Engineer: The target is the toxin Cry1Ac domain D-VI-related protein from Enterococcus hirae.

Target sequence: MTVNAAQQVTVSDSTVRNAVEAVNNLFTDNTYTTLSPNTTTETIKEARTLILKAVGKCDIVHLSNLCKKAESLLLESTNSVDSAVLNAVEAVNNLFTDNT

Starting minibinder: SKVEKVLEDYNALSVTTRKILLQMMAILAKVDIEKYEDVEKKSRDQLLKTLSALLSKVKHNGVGAIVDEAIKVARKEGNKDQLAALEIIKDYLN

A model of the two together, with the target as the first chain:
Amino acid sequence: MTVNAAQQVTVSDSTVRNAVEAVNNLFTDNTYTTLSPNTTTETIKEARTLILKAVGKCDIVHLSNLCKKAESLLLESTNSVDSAVLNAVEAVNNLFTDNT
Amino acid sequence: SKVEKVLEDYNALSVTTRKILLQMMAILAKVDIEKYEDVEKKSRDQLLKTLSALLSKVKHNGVGAIVDEAIKVARKEGNKDQLAALEIIKDYLN
Repeated sequence: MTVNAAQQVTVSDSTVRNAVEAVNNLFTDNTYTTLSPNTTTETIKEARTLILKAVGKCDIVHLSNLCKKAESLLLESTNSVDSAVLNAVEAVNNLFTDNT
Repeated sequence: SKVEKVLEDYNALSVTTRKILLQMMAILAKVDIEKYEDVEKKSRDQLLKTLSALLSKVKHNGVGAIVDEAIKVARKEGNKDQLAALEIIKDYLN
């Protein structure tokens, strides 16, 4: 399946339109490479719920794949922040306990 | 077994509704839908194994609330194909 999800949307069906919009809003633009700052596990879950309601009304394969991509990017981002925080805390603690 | 019940229900569906059910399970299981599109070429045992793997992931993902909401919408819209598929998933999750 290589067709863009937006190209398969029927304008008049609100469940299809809502699913496409929710998925697109997970990303900053149509390259789908960078998450919107507002993207959370909850917005991804909401997008997946909207895709579920659109099954049988449009081709949802690309939309589902984009939700999987967004979830992977979010997990990757969360792990990177957690590591940076832990390293910063450890560095500060080492400074104080070393007293040098 | 509960997976055998799903298989029996799946086999009773139209081709269109079978596709809807498989796509819904794949979405809920968070797997690539393309990997599950050719299940009609599988033997009963192969299909049973495929459904078991999908439904195990669906159950693990804790999607009961999502399924309930989708049932409510499908019922309101009179979407009998979606409703039939969702009810099979709901029955498995119970």

Analyst: All structures and outcomes here are computed rather than measured, with each substitution's effect inferred from how a structure prediction rates the interface.

Engineer: What does D32A do to the binder?

Analyst: It is predicted to be very harmful. Binder Asp32 sits in a loop and forms a salt bridge with target Lys68. Alanine removes that charge, and the binder can no longer be placed reliably, which suggests the pairing helps anchor it.

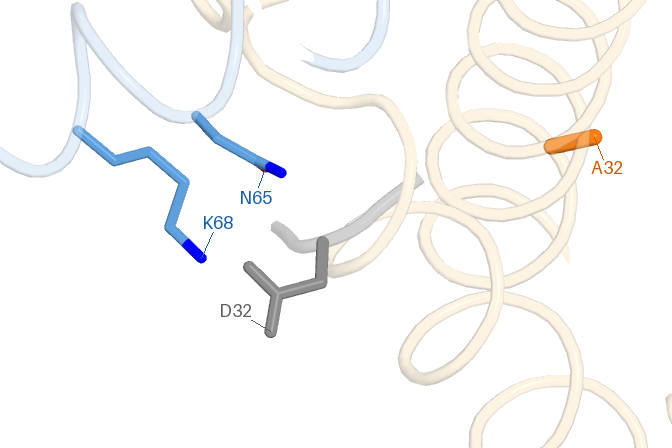
D32A laid onto the earlier pose near target Asn65 and Lys68, with the old side chain gray, the new one orange and target residues blue. These views use one predicted model apiece and draw its polar contacts as dashes; the text follows the consensus of the predictions, so the two can differ.

Engineer: What about L86V, in helix 6?

Analyst: That variant is predicted to bind worse. Binder Leu86 rests against target Leu52, whereas valine keeps no consistent contact, probably because it is too short. Binder Ile33 picks up target Ser64, but the starting sequence remains the working design.

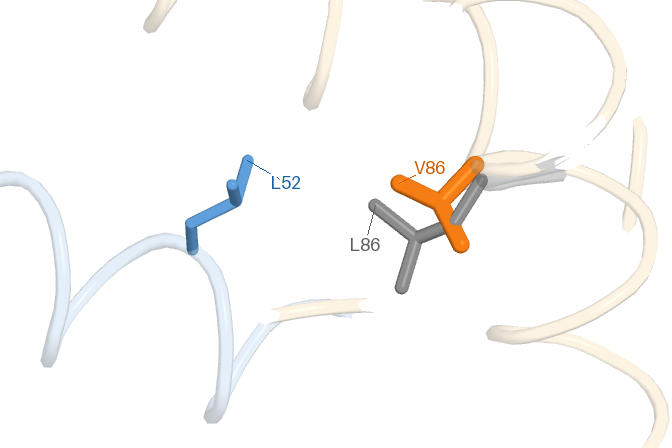
L86V beside target Leu52.

Engineer: And E34P, in the loop with binder Asp32?

Analyst: This is computed to be favorable, and it joins the working design. Binder Glu34 touches target Val61 and hydrogen-bonds to target Asn65, and proline keeps neither. Binder Gln23 gains target Val55, while binder Leu86 loses target Leu52. These contacts don't explain the gain, though proline may stiffen the loop in a useful shape.

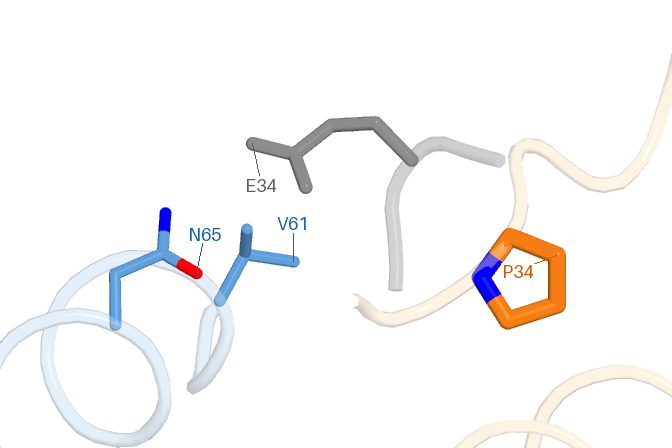
E34P near target Val61 and Asn65.

Engineer: How does Q46E fare on that background?

Analyst: It is predicted to be harmless but no help, so it is left out. In binder helix 4, neither glutamine nor glutamate engages the target steadily, and the added charge seems to have no partner.

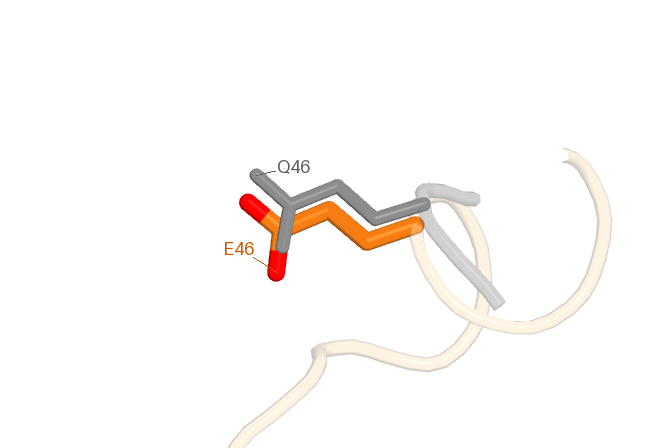
Q46E, with no target residue close enough to draw.

Engineer: The next round is Q23I+N79Q. What happens?

Analyst: The pair is computed to be strongly unfavorable. Binder Gln23, in helix 2, lies against target Val55 and Ile60, while the binder's loop residue Asn79 only grazes target Lys57. The variant has no dependable placement. Position 23 is the likelier cause given its closer involvement, but neither substitution is tested alone.

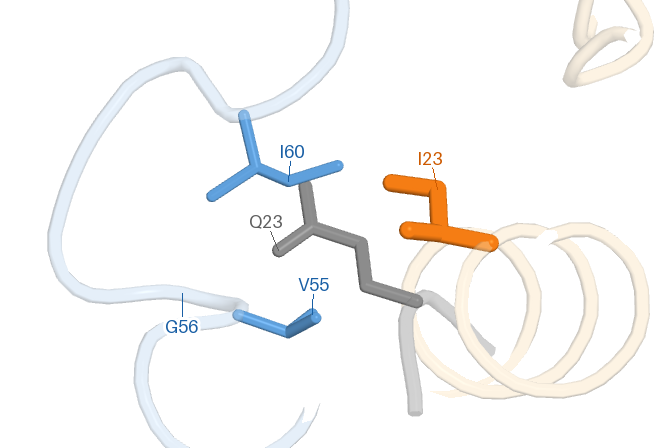
Q23I near target Val55, Gly56 and Ile60.

Engineer: What about T16K, also in helix 2?

Analyst: Predicted binding is about the same, and the working design keeps Thr16. Neither threonine nor lysine makes a lasting target contact, so this part of the helix appears to contribute little directly.

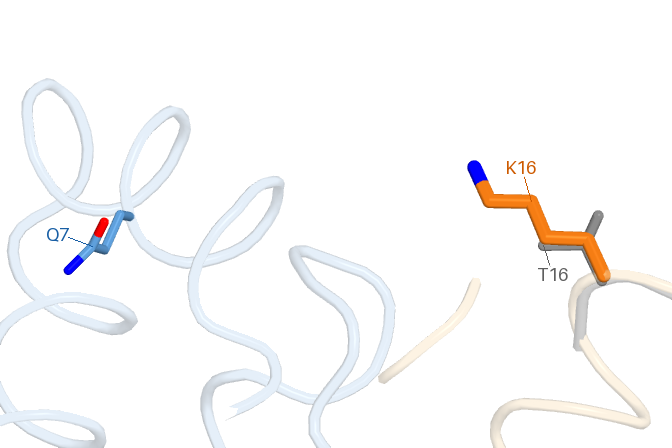
T16K with target Gln7.

Engineer: What comes of K30E+D32Y?

Analyst: The variant is predicted to bind far worse. In the binder loop, Lys30 sits against the like-charged target Arg48 but also forms a salt bridge with target Glu71. Glutamate could suit the arginine yet repel Glu71, and tyrosine removes the charge that pairs with target Lys68. No reliable pose emerges. Losing both salt bridges is a plausible cause, though their shares can't be separated.

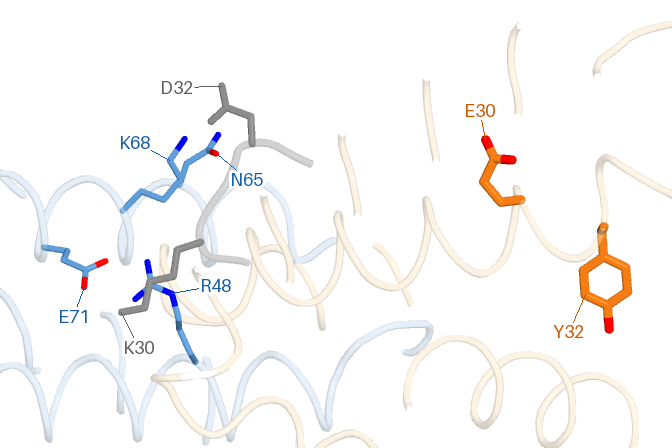
K30E+D32Y laid onto the earlier pose, with target Arg48, Asn65, Lys68 and Glu71.

Engineer: And I27L+I66F?

Analyst: Together they are predicted to be helpful, and both are carried forward. In helix 2, binder Ile27 touches target Ile51 and Ile60, whereas leucine meets target Arg48, Ile51, Leu52 and Ser64. In helix 5, binder Phe66 keeps isoleucine's partners, target Lys45 and Thr49. Binder Ile33 also gains target Ile60, and binder Leu86 regains target Leu52. The contacts point toward position 27, but this round alone can't assign credit.

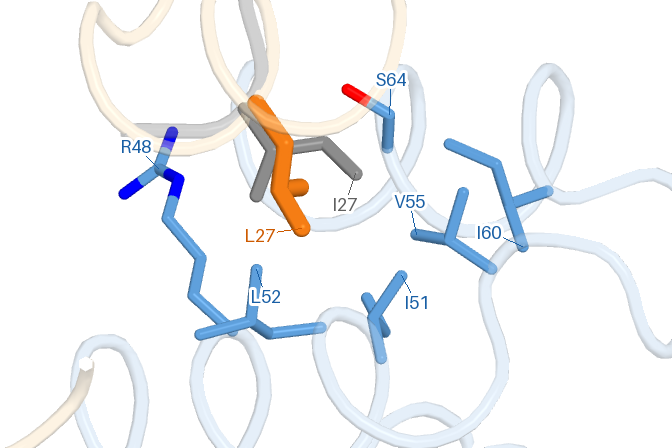
I27L among target Arg48, Ile51, Leu52, Val55, Ile60 and Ser64.

Engineer: How does M24L+N79Y compare?

Analyst: It is computed to be much less favorable. Binder Met24, in helix 2, covers target Leu52 and Val55, while binder Asn79 is peripheral. The variant's placement is uncertain. Flexible methionine may fit this hydrophobic patch better than branched leucine, but both variants that alter Asn79 fare badly, so that position could matter too.

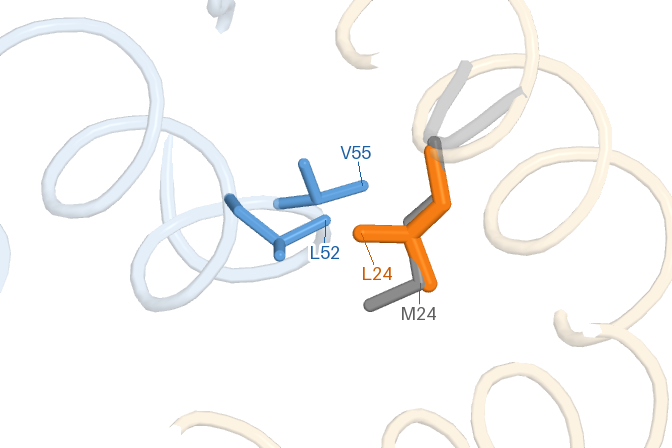
M24L laid onto the earlier pose beside target Leu52 and Val55.

Engineer: What does L27I do by itself?

Analyst: Reverting is predicted to be very harmful, so binder Leu27 stays. Isoleucine returns to target Ile51 and Ile60, giving up Arg48, Leu52 and Ser64. Binder Lys30, Ile33 and Leu86 also lose their packing against target Glu71, Ile60 and Leu52, respectively. With binder Phe66 unchanged, this isolates position 27. The two side chains are isomers, so the position of the branch probably decides how well the helix seats.

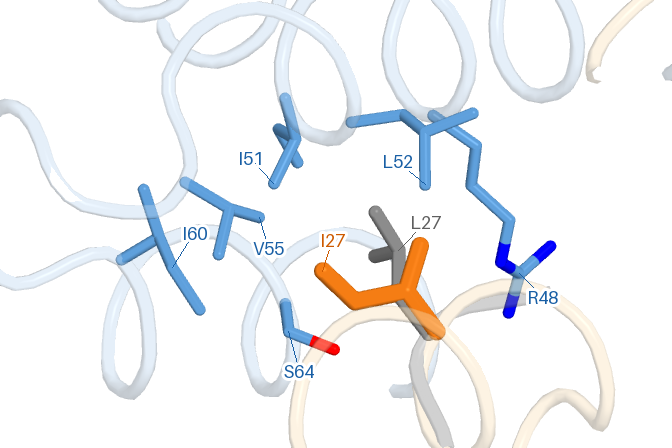
L27I among target Arg48, Ile51, Leu52, Val55, Ile60 and Ser64.

Engineer: What about K57L, in binder helix 4?

Analyst: This variant is predicted to bind better and becomes the working design. The binder's Lys57 has no steady partner, but leucine settles against target Ala88 and Val89, a nonpolar surface that presumably suits it better than a charge. Binder Val31 gains target Val89 and Val92, and binder Asp32 gains a backbone hydrogen bond with target Asn93, although binder Gln23 loses target Val55.

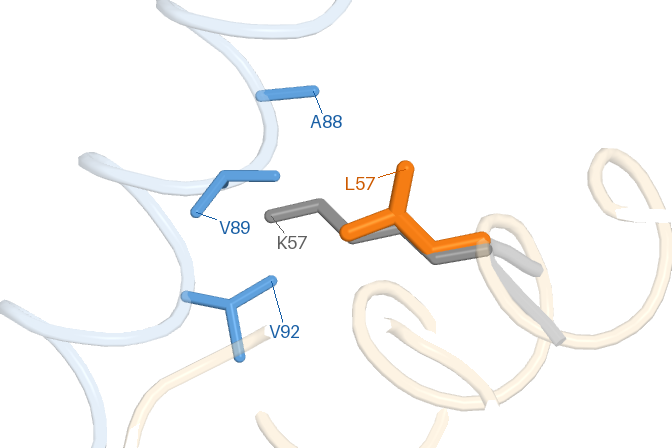
K57L near target Ala88, Val89 and Val92, with the old binder laid onto the new pose.

Engineer: And F66E?

Analyst: It is computed to be roughly neutral, and binder Phe66 is retained. The ring now touches target Lys45, while glutamate touches both Lys45 and Thr49. Binder Glu77 loses its hydrogen bond to target Thr15. Since such different side chains fare alike, an aromatic ring seems unnecessary here.

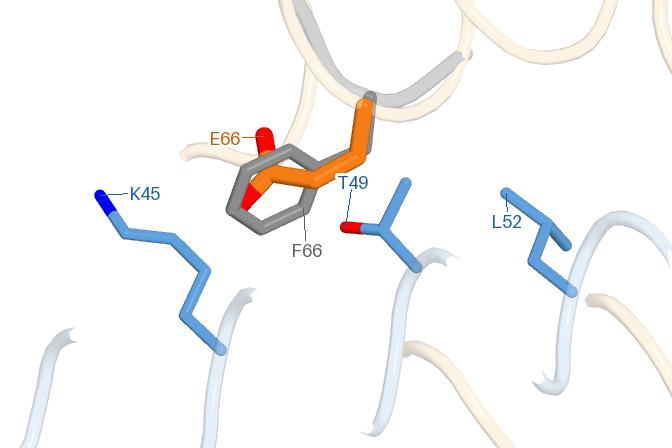
F66E near target Lys45, Thr49 and Leu52.

Engineer: What is the result for P34Y+D38M?

Analyst: Predicted binding is far worse. In the working design, binder Pro34 now lies against target Phe96, and binder Asp38, in helix 3, just brushes target Phe96, Thr97 and Asn99. The variant has no trustworthy pose. Tyrosine might crowd the site or relax the loop, but methionine could also be responsible.

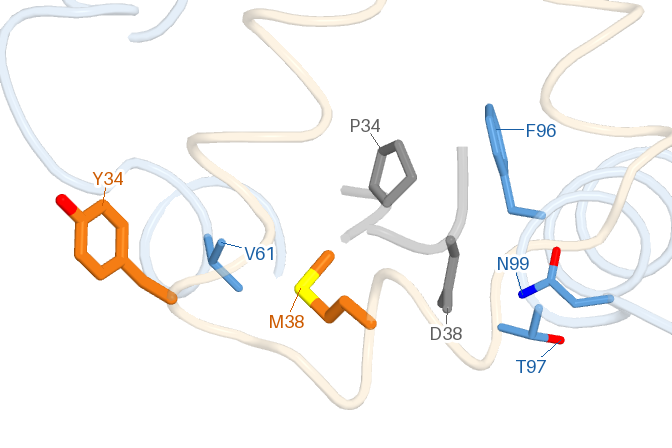
P34Y+D38M laid onto the earlier pose, with target Val61, Phe96, Thr97 and Asn99.

Engineer: How about L54V, in helix 4?

Analyst: That is computed to be strongly unfavorable. Valine still touches target Val92 and Phe96, as binder Leu54 does, and binder Gln23 regains target Val55. However, binder Asp32 loses a hydrogen bond to target Asn93, and binder Lys42 loses both its packing against target Phe96 and its bond to that residue's backbone. The shorter side chain may keep its partners only by unsettling nearby contacts.

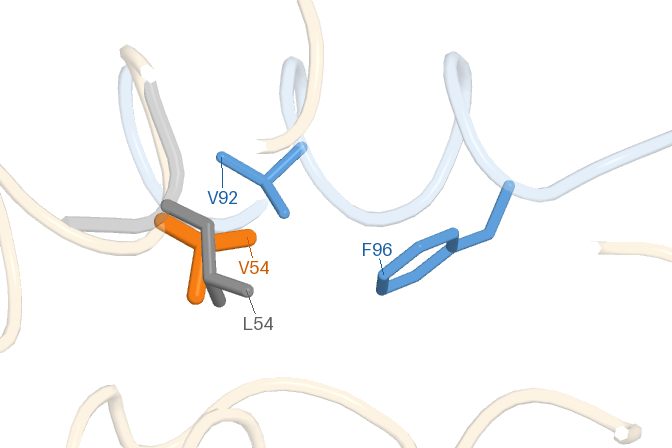
L54V beside target Val92 and Phe96.

Engineer: What does V31D do in the loop?

Analyst: It is predicted to be very harmful. Binder Val31 nestles against target Val89 and Val92, and aspartate holds neither. The binder shifts, its Gln23 and Lys30 lose packing against target Ile60 and Glu71, and its Asp32 loses the backbone hydrogen bond with target Asn93. Burying a charge against valines is probably too costly.

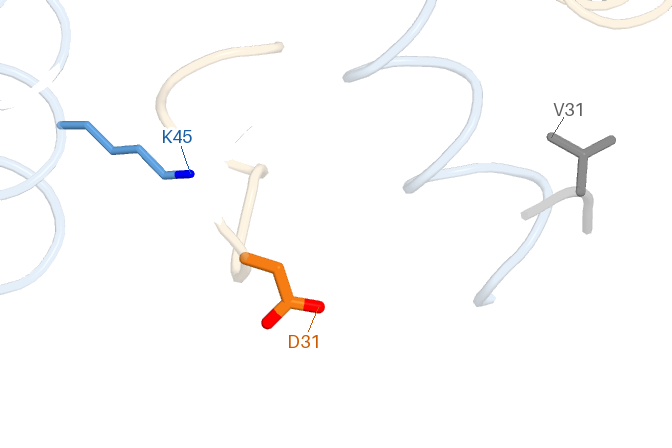
V31D with target Lys45, the old binder laid onto the new pose.

Engineer: And V31M at the same position?

Analyst: This too is predicted to bind far worse. Methionine keeps target Val89 and Val92, but neighboring binder Asp32 loses its hydrogen bonds and packing with target Asn93. Taken with the aspartate result, this suggests the position needs a side chain that is compact as well as nonpolar.

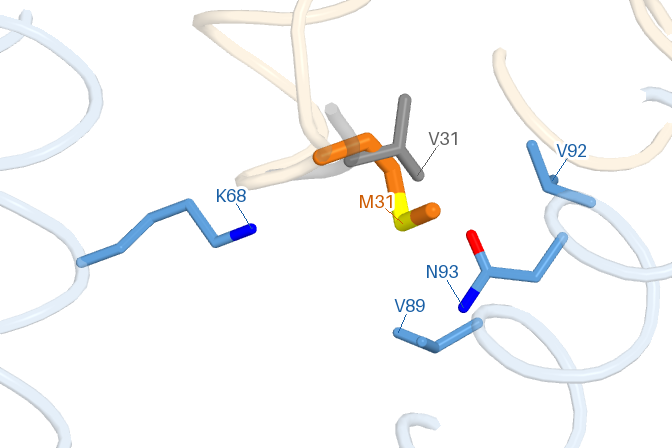
V31M near target Lys68, Val89, Val92 and Asn93.

Engineer: What happens with L27W+D38Q?

Analyst: The combination is computed to be highly unfavorable. Binder Leu27 fits among target Arg48, Ile51, Leu52 and Ser64, while binder Asp38 only skims the target. The variant cannot be positioned with confidence. Tryptophan is plausibly too bulky for a site that discriminates even against isoleucine, but both variants that change Asp38 also do poorly, so the cause stays open.

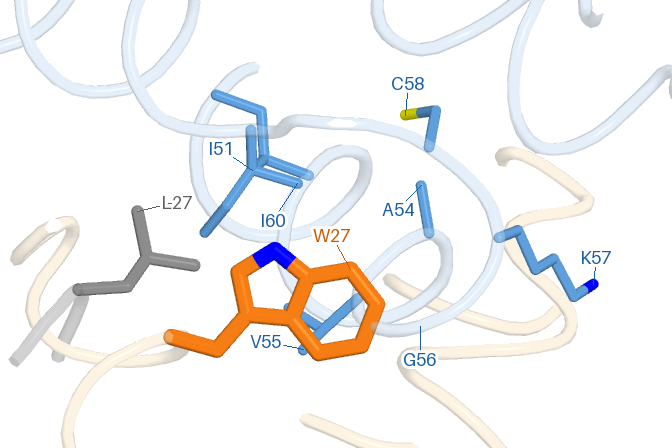
L27W laid onto the earlier pose, with target residues including Ile51, Ala54, Val55 and Ile60.

Engineer: What about I20V+L57M?

Analyst: The pair is predicted to be harmless, without a gain, and is not adopted. In helix 2, binder Ile20 touches target Val55 and Gly56, and valine keeps only Val55. Binder Met57 retains leucine's partners, target Ala88 and Val89, and adds Val92. Both positions may tolerate similar nonpolar residues, or a loss and a gain may cancel.

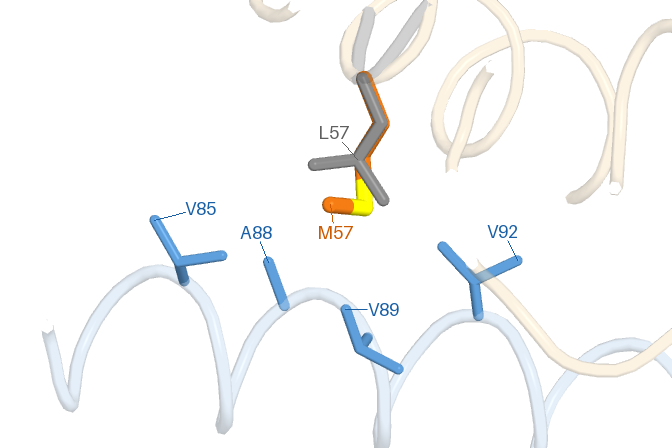
L57M near target Val85, Ala88, Val89 and Val92.

Engineer: Which design ranks best overall?

Analyst: The one carrying I27L+E34P+K57L+I66F, which is predicted to bind far better than the start.

Its sequence: SKVEKVLEDYNALSVTTRKILLQMMALLAKVDIPKYEDVEKKSRDQLLKTLSALLSLVKHNGVGAFVDEAIKVARKEGNKDQLAALEIIKDYLN

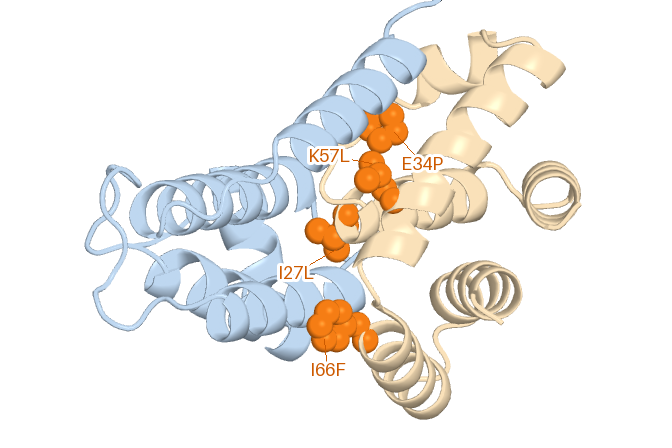
The whole final complex, with the target pale blue, the binder pale orange and side chains that differ from the start as orange spheres.

Engineer: What does this target want from a binder?

Analyst: The predictions favor closely fitted nonpolar side chains on two patches. The first, around target Ile51, Leu52 and Val55, takes binder Ile20, Met24, Leu27, Leu28 and Leu86, with leucine preferred over isoleucine at 27 and over valine at 86. The second, target Ala88, Val89, Val92 and Phe96, favors a compact valine at binder position 31, leucine at 54, and leucine or perhaps methionine at 57.

They also favor a binder loop with proline at 34 and aspartate at 32, the latter pairing with target Lys68 and Asn93. Binder Lys30, Glu69 and Glu77 form modelled salt bridges with target Glu71, Lys53 and Lys57, though none is tested alone. Binder positions 16, 46 and 66 tolerate the charged residues tried.

The predictions argue against removing the charge at binder position 32, putting charge or extra length at 31, or using beta-branched residues at 27, 54 and 86. At those leucines, even a conservative swap is computed to be costly, so shape appears to matter along with hydrophobicity.